# Editing a nanobody against a WGR domain-containing protein

The target, a WGR domain-containing protein from Methylococcaceae (possibly a single domain of it): MLTPVAYLEARDPARNIHRAYSIAYGQDLFGNWIVETTYGRIGAKGRTIVTIVGNEDEALKYVQKSLKRRQTAPKRIGVGYENRQS

The starting nanobody: QVQLVESGGGLVQAGGSLRLACIASGRTSSINNVAWFRQAPGKEREFVAAIQWKVDFPYYGESVKGRFTISRDNAKNTVYLQMNRLKPEDTAVYFCAANDRPVPITSRLSEFDFWGQGTQVTVSS

Predicted complex (target, then binder):
Amino acid sequence: MLTPVAYLEARDPARNIHRAYSIAYGQDLFGNWIVETTYGRIGAKGRTIVTIVGNEDEALKYVQKSLKRRQTAPKRIGVGYENRQS
Amino acid sequence: QVQLVESGGGLVQAGGSLRLACIASGRTSSINNVAWFRQAPGKEREFVAAIQWKVDFPYYGESVKGRFTISRDNAKNTVYLQMNRLKPEDTAVYFCAANDRPVPITSRLSEFDFWGQGTQVTVSS
Repeated sequence: MLTPVAYLEARDPARNIHRAYSIAYGQDLFGNWIVETTYGRIGAKGRTIVTIVGNEDEALKYVQKSLKRRQTAPKRIGVGYENRQS
Repeated sequence: QVQLVESGGGLVQAGGSLRLACIASGRTSSINNVAWFRQAPGKEREFVAAIQWKVDFPYYGESVKGRFTISRDNAKNTVYLQMNRLKPEDTAVYFCAANDRPVPITSRLSEFDFWGQGTQVTVSS
């Protein structure tokens, strides 16, 4: 079972931006370390990418880098990603 | 099981700073989220800030955003809350909480199963 880290949304209705992003890491059924990233329109199934990494530390570094990229969204796409509220 | 002990509370003048520490012991490798909550007299517990145990990904309540910083030192099994520009409204007992649940970073009080005893922070005007 994967460990979910974050669920984020970026919204700008004037430019039709309704993006969802989630990321989790852990071991698959074969013991491989993976990072699972899902993104797409809020409310839709979205696209899931699974990245195989060498160990837990590599998974954590990948997650950290991916989340940092979401923090640069205001400069790249003009709107920021925010945590989903409880 | 996980045990949490808070420290660093005290009396400080408005505009001042304090740093709280939450030291975890027990099965610390299973921790997913650590958070700070606070409770003023006669009020319900309020979310302050949370961080993932293994990923540097903080989350802040709106009333403290920009003034408080949550951080972690997993080598010391410790999470810190740096509180700057303190206001009398920040006066409360501050509780450290943790979970080992497979959930994203969360502000929901019900998602935390392990609690410290709390440390008093008093901000005088």

Residues are numbered sequentially along each chain, without an antibody scheme. Every structure and outcome here was computed, and none was measured in an assay.

The site comprised the target's N-terminal strand (P4 to L8), a helix (E56 to L67) and its C-terminal tail (N83 to S86). The nanobody's CDR2 loop reached all of these, while CDR3 met the strand and tail. Each candidate was made from and compared with the reference, the best design up to that point.

## Where CDR2 met the strand and helix

The binder was first modified through V55P+F57L+P104L, and its predicted affinity fell sharply. In the reference, V55 had rested on target V5 and V63, F57 on target A6, L8, L67 and N83, and P104 on target P4 and A6. The candidate could not be placed reliably. Altered loop shapes or the lost ring may have spoiled this largely nonpolar fit.

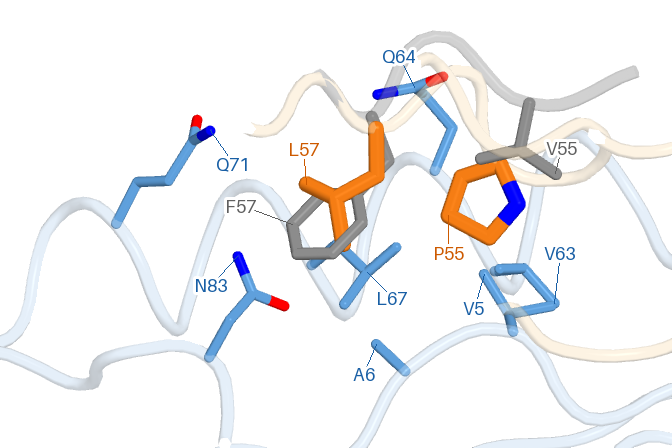
F57L and V55P are overlaid on the reference pose near target V5, A6, V63 and L67, with old side chains gray, new ones orange and target residues blue. Only one of the repeated predictions is pictured each time, with dashes for its possible hydrogen bonds; the text follows the consensus of the predictions, so the two can differ.

It seemed that Q52S+R108G left predicted affinity about where it was. Binder Q52 had hydrogen-bonded to the backbone of target V5, which the shorter serine only grazed, and glycine gave up R108's hold on target S86. Binder V55 gained target Q64 while F57 lost target N83. The missing hydrogen bonds appeared dispensable, and the reference stayed.

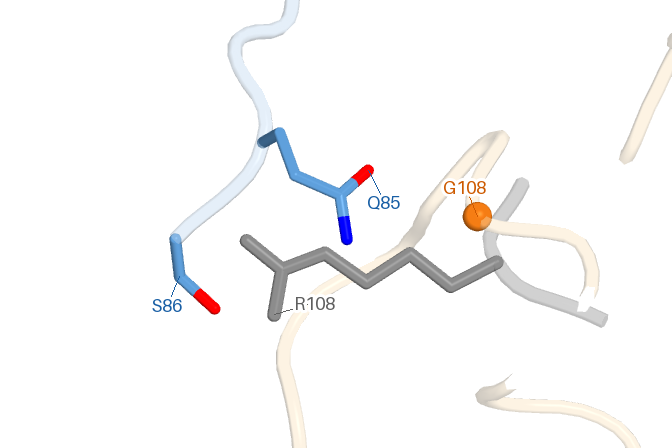
R108G is shown beside target Q85 and S86.

Next to the reference, the F57D candidate was predicted to bind far worse. The phenyl ring had lain against target A6, L8, L67 and N83, and with aspartate no dependable pose emerged. A small, charged group was probably a poor match for this mostly hydrophobic patch.

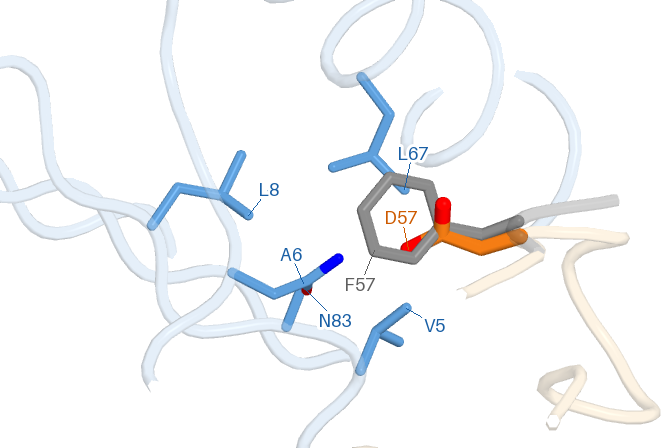
F57D is overlaid on the reference pose near target A6, L8, L67 and N83.

For V55I, the computed binding call was essentially unchanged. Isoleucine kept valine's contacts with target V5 and V63 and also reached L60. There was apparently room for another methyl group but little reward, and the edit was not kept.

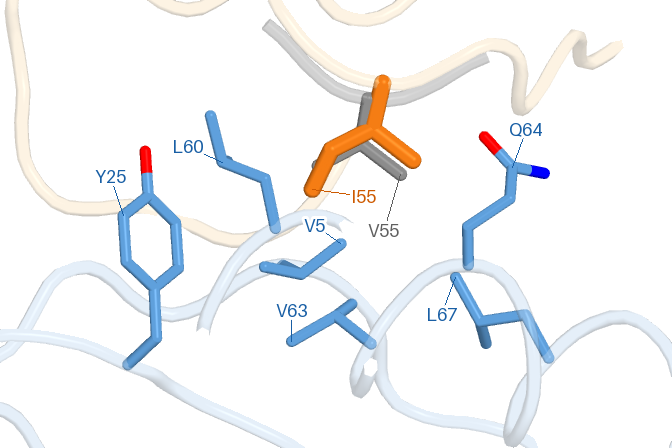
V55I is shown among target V5, L60, V63 and Q64.

## Along the strand edge and the tail

With P58N+I105H+S107G, modelled affinity dropped steeply. Binder I105 had made a backbone-to-backbone hydrogen bond with target V5, S107 had brushed target Q85, and P58 had lacked a stable partner. The candidate's placement was uncertain. A polar histidine by the strand, or looser loops, could have been responsible.

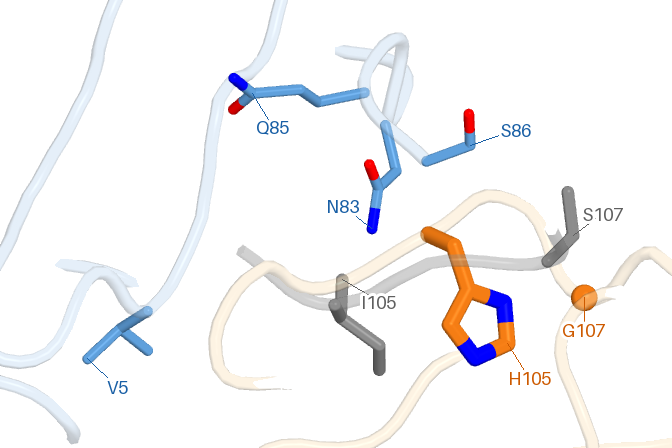
I105H and S107G are shown with target V5, N83 and Q85.

Y59G+I105F appeared to leave predicted affinity lower. Binder Y59 had leaned on target N83 and hydrogen-bonded to Q85, whereas glycine made no lasting contact. F105 kept the backbone bond to target V5 and added contact with N83. Losing the tyrosine was a plausible cause, though neither edit was tested alone.

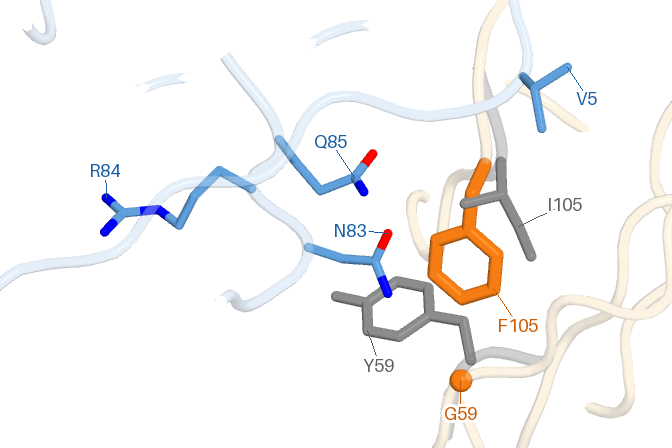
I105F and Y59G are shown with target V5, N83 and Q85.

Compared with the reference, V103A+R108S was expected to bind worse. Binder position 103 skimmed target P4 before and after, while serine largely gave up R108's contact with target S86. Binder Q52 moved its hydrogen bond from target V5 to P4, and F57 lost target N83. Similar losses had been tolerated in Q52S+R108G, so the contacts did not explain the decline.

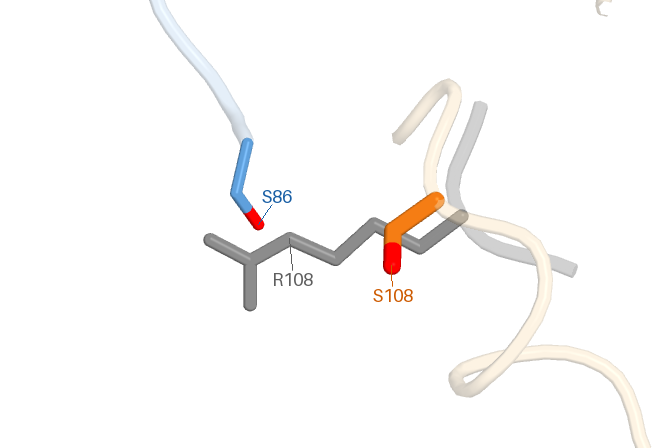
R108S is shown beside target S86.

For Q52K, the prediction was improved binding. Lysine still lay against target V5 but hydrogen-bonded to the backbone of P4 instead of V5, and binder V55 traded target V5 for Q64. Lysine's long, flexible chain may have brought its amine comfortably to a backbone carbonyl. This candidate became the reference.

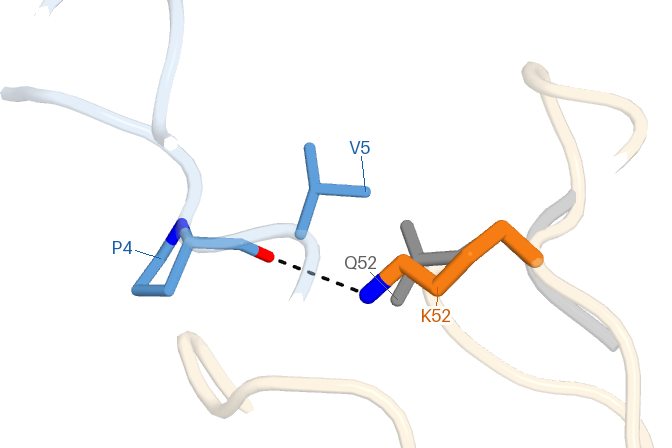
Q52K is shown with target P4 and V5.

## Around the rim of the site

The binder was next modified through P102Y, and its computed affinity held steady. Proline had only grazed target P4, whereas tyrosine spread across M1, L2, T3 and P4. Covering a possibly mobile chain end may have been worth little, and the reference did not change.

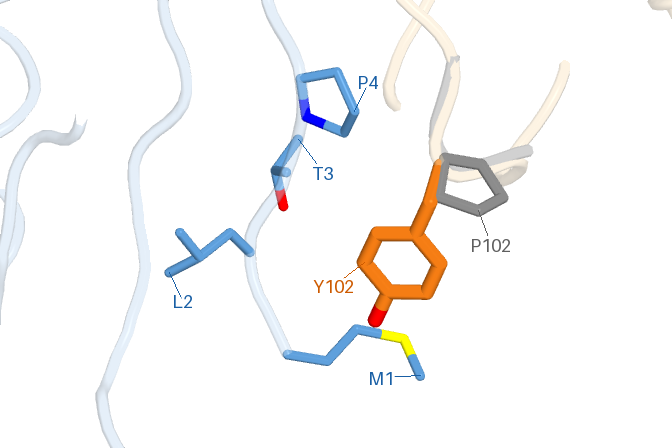
P102Y is shown with target M1, L2, T3 and P4.

It seemed that D56F+V103I left modelled affinity lower. Binder position 56 kept its backbone hydrogen bond to target Q64, and position 103 still scarcely met target P4. These unchanged contacts offered no explanation.

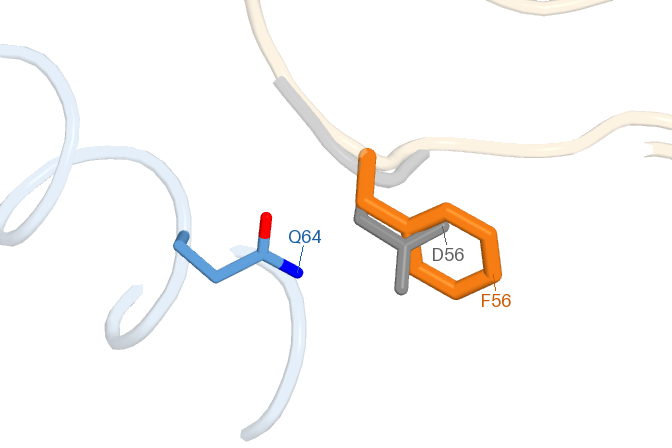
D56F is shown beside target Q64.

Next to the reference, N32R+Y59K+V103I was predicted to bind worse. In CDR1, N32 had brushed target T3 and P4, and arginine brushed only T3. Binder I103 stayed marginal, and K59 touched target N83 as tyrosine had. Together with Y59G, this suggested a preference for a ring at 59, although other edits clouded both comparisons.

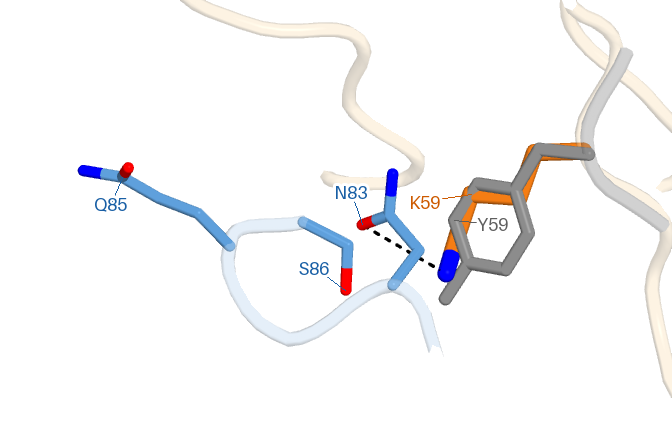
Y59K is shown with target N83, Q85 and S86.

For K54F+V103Y+R108Y, the computed call was greatly weakened binding. Binder K54 had formed a salt bridge with target E56 and touched L60, V103 had skimmed target P4, and R108 had engaged target Q85. No trustworthy pose remained. Phenylalanine could not supply the charge pair, but the added tyrosines may also have interfered.

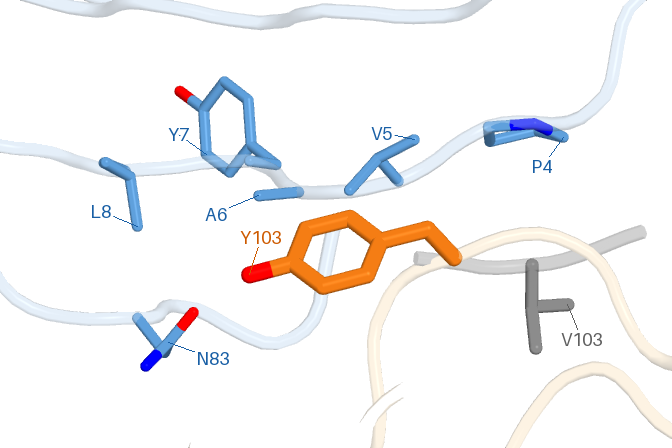
V103Y is overlaid on the reference pose near target P4 to L8 and N83.

Through Y59W+P102Y+V103I, predicted affinity rose. Where Y59 had touched target N83, tryptophan covered N83, R84 and Q85. Binder Y102 lay over target L2, T3 and P4, and I103 remained peripheral. Binder S107 gained a hydrogen bond to target Q85, while V55 lost target Q64. Since P102Y alone had been neutral, the broader ring at 59 was a likely but unproven contributor. All three edits entered the reference.

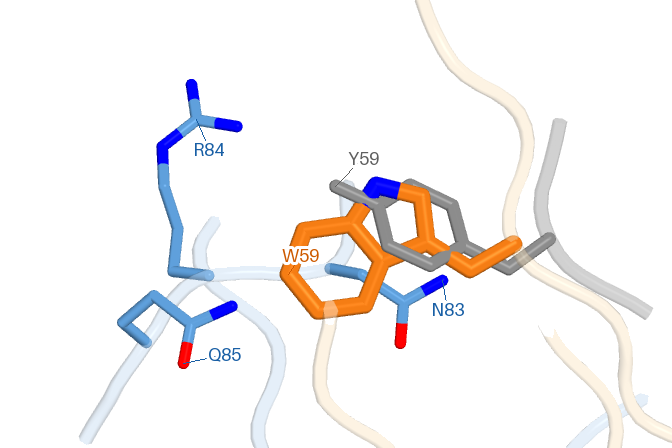
Y59W is shown with target N83, R84 and Q85.

## The central patch and the neighboring tail

D56E+F57T+I105P appeared to leave expected affinity far lower. The reference had used D56's backbone to bond to target Q64, F57 to cover the hydrophobic patch, and I105 to pair with target V5 and touch A6. The candidate had no reliable placement. Threonine probably covered too little of the patch, and proline, lacking an amide hydrogen, may have disrupted the backbone pairing.

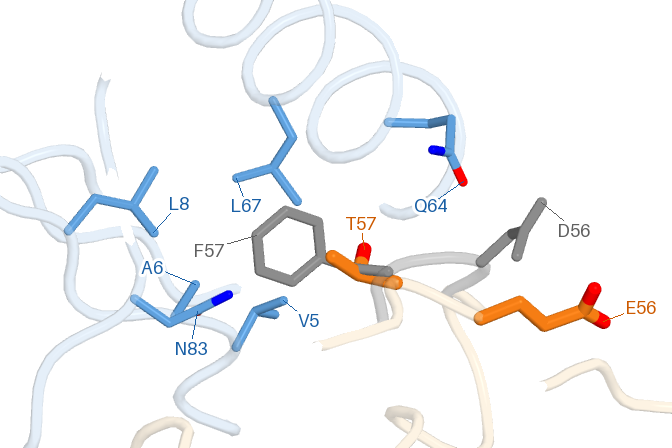
F57T and D56E are overlaid on the reference pose near target A6, L8, Q64 and L67.

Against the reference, D56L+F57Y was modelled to bind better. Tyrosine retained target A6, L67 and N83, exchanged L8 for V5, and added a hydrogen bond to N83. Binder L56 made no persistent contact, but V55 took over the backbone bond to target Q64 and nestled against L60 and Q64. Binder W59 lost target R84. A ring with a polar tip plausibly suited a greasy patch edged by asparagine, though the edits were not separated. Both were carried forward.

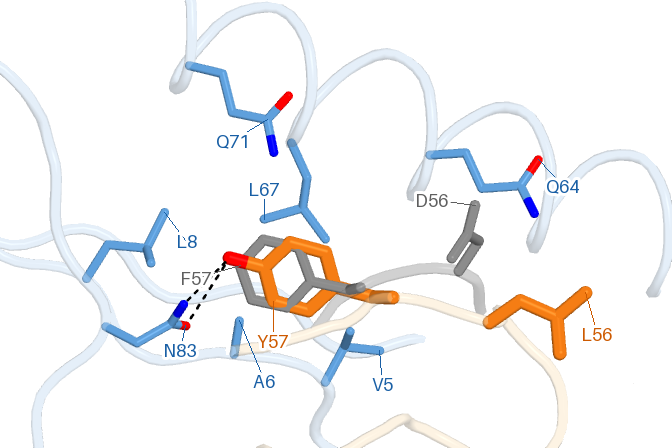
F57Y and D56L are shown with target V5, A6, Q64, L67 and N83.

For I105L, predicted binding was about the same. Leucine preserved the backbone bond to target V5 but lost A6. Binder W59 regained target R84, while V55 eased off target L60 and Q64, and Y57 off target V5. The main-chain pairing perhaps mattered more than side-chain branching. The reference kept isoleucine.

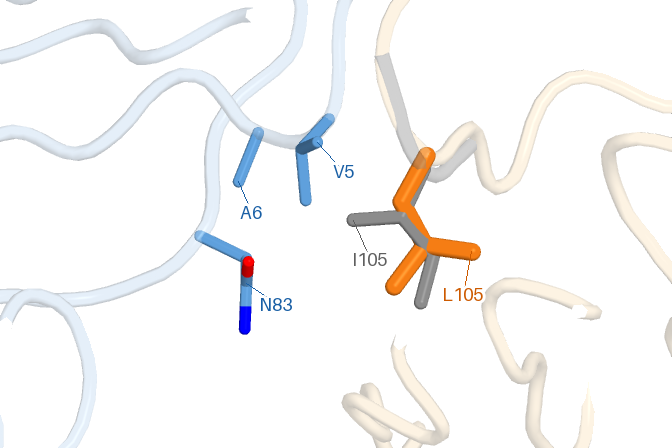
I105L is shown with target V5, A6 and N83.

When the binder was modified through S107K+R108L, its computed affinity held steady. S107's hydrogen bond to target Q85 gave way to a backbone bond and packing from lysine, and leucine rested on Q85 as arginine had. Binder W59 again reached target R84. This edge seemed to accept varied chemistry, and the edits were not adopted.

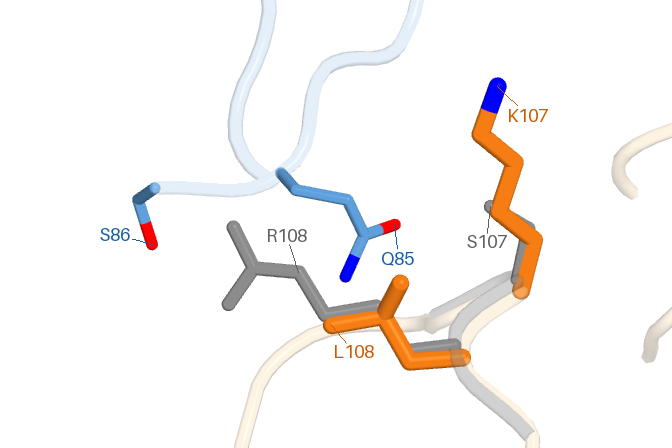
S107K and R108L are shown with target Q85 and S86.

## The interface as a whole

The best design carried Q52K+D56L+F57Y+Y59W+P102Y+V103I. Its interface was modelled with confidence, and it was predicted to bind far better than the starting nanobody.

Its sequence: QVQLVESGGGLVQAGGSLRLACIASGRTSSINNVAWFRQAPGKEREFVAAIKWKVLYPWYGESVKGRFTISRDNAKNTVYLQMNRLKPEDTAVYFCAANDRYIPITSRLSEFDFWGQGTQVTVSS

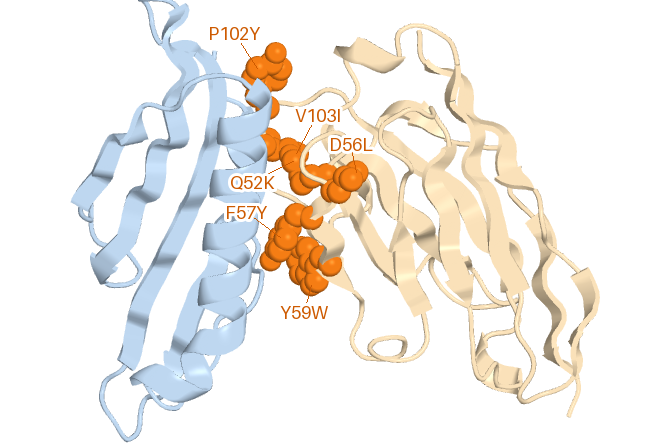
The final complex is shown with the target pale blue, the binder pale orange and side chains that differ from the start as orange spheres.

The predictions favored an aromatic residue at binder position 57, between the target's strand and helix, with tyrosine also able to bond to target N83. They favored lysine at 52 for the strand's backbone and, less certainly, a broad ring at 59 against the tail. Around these, the best design kept an aliphatic residue at 55 on the helix, a positive charge at 54 opposite target E56, proline at 104 on the strand, and an aliphatic residue at 105 whose backbone paired with target V5.

Binder positions 102, 107 and 108 tolerated quite different side chains, and extra contact alone did not ensure a predicted gain. The clearest thing to avoid was aspartate in place of the ring at 57. On the weaker evidence of combined edits, the predictions also discouraged other nonaromatic residues at 57 or 59, proline at 55 or 105, histidine at 105, and loss of the charge at 54.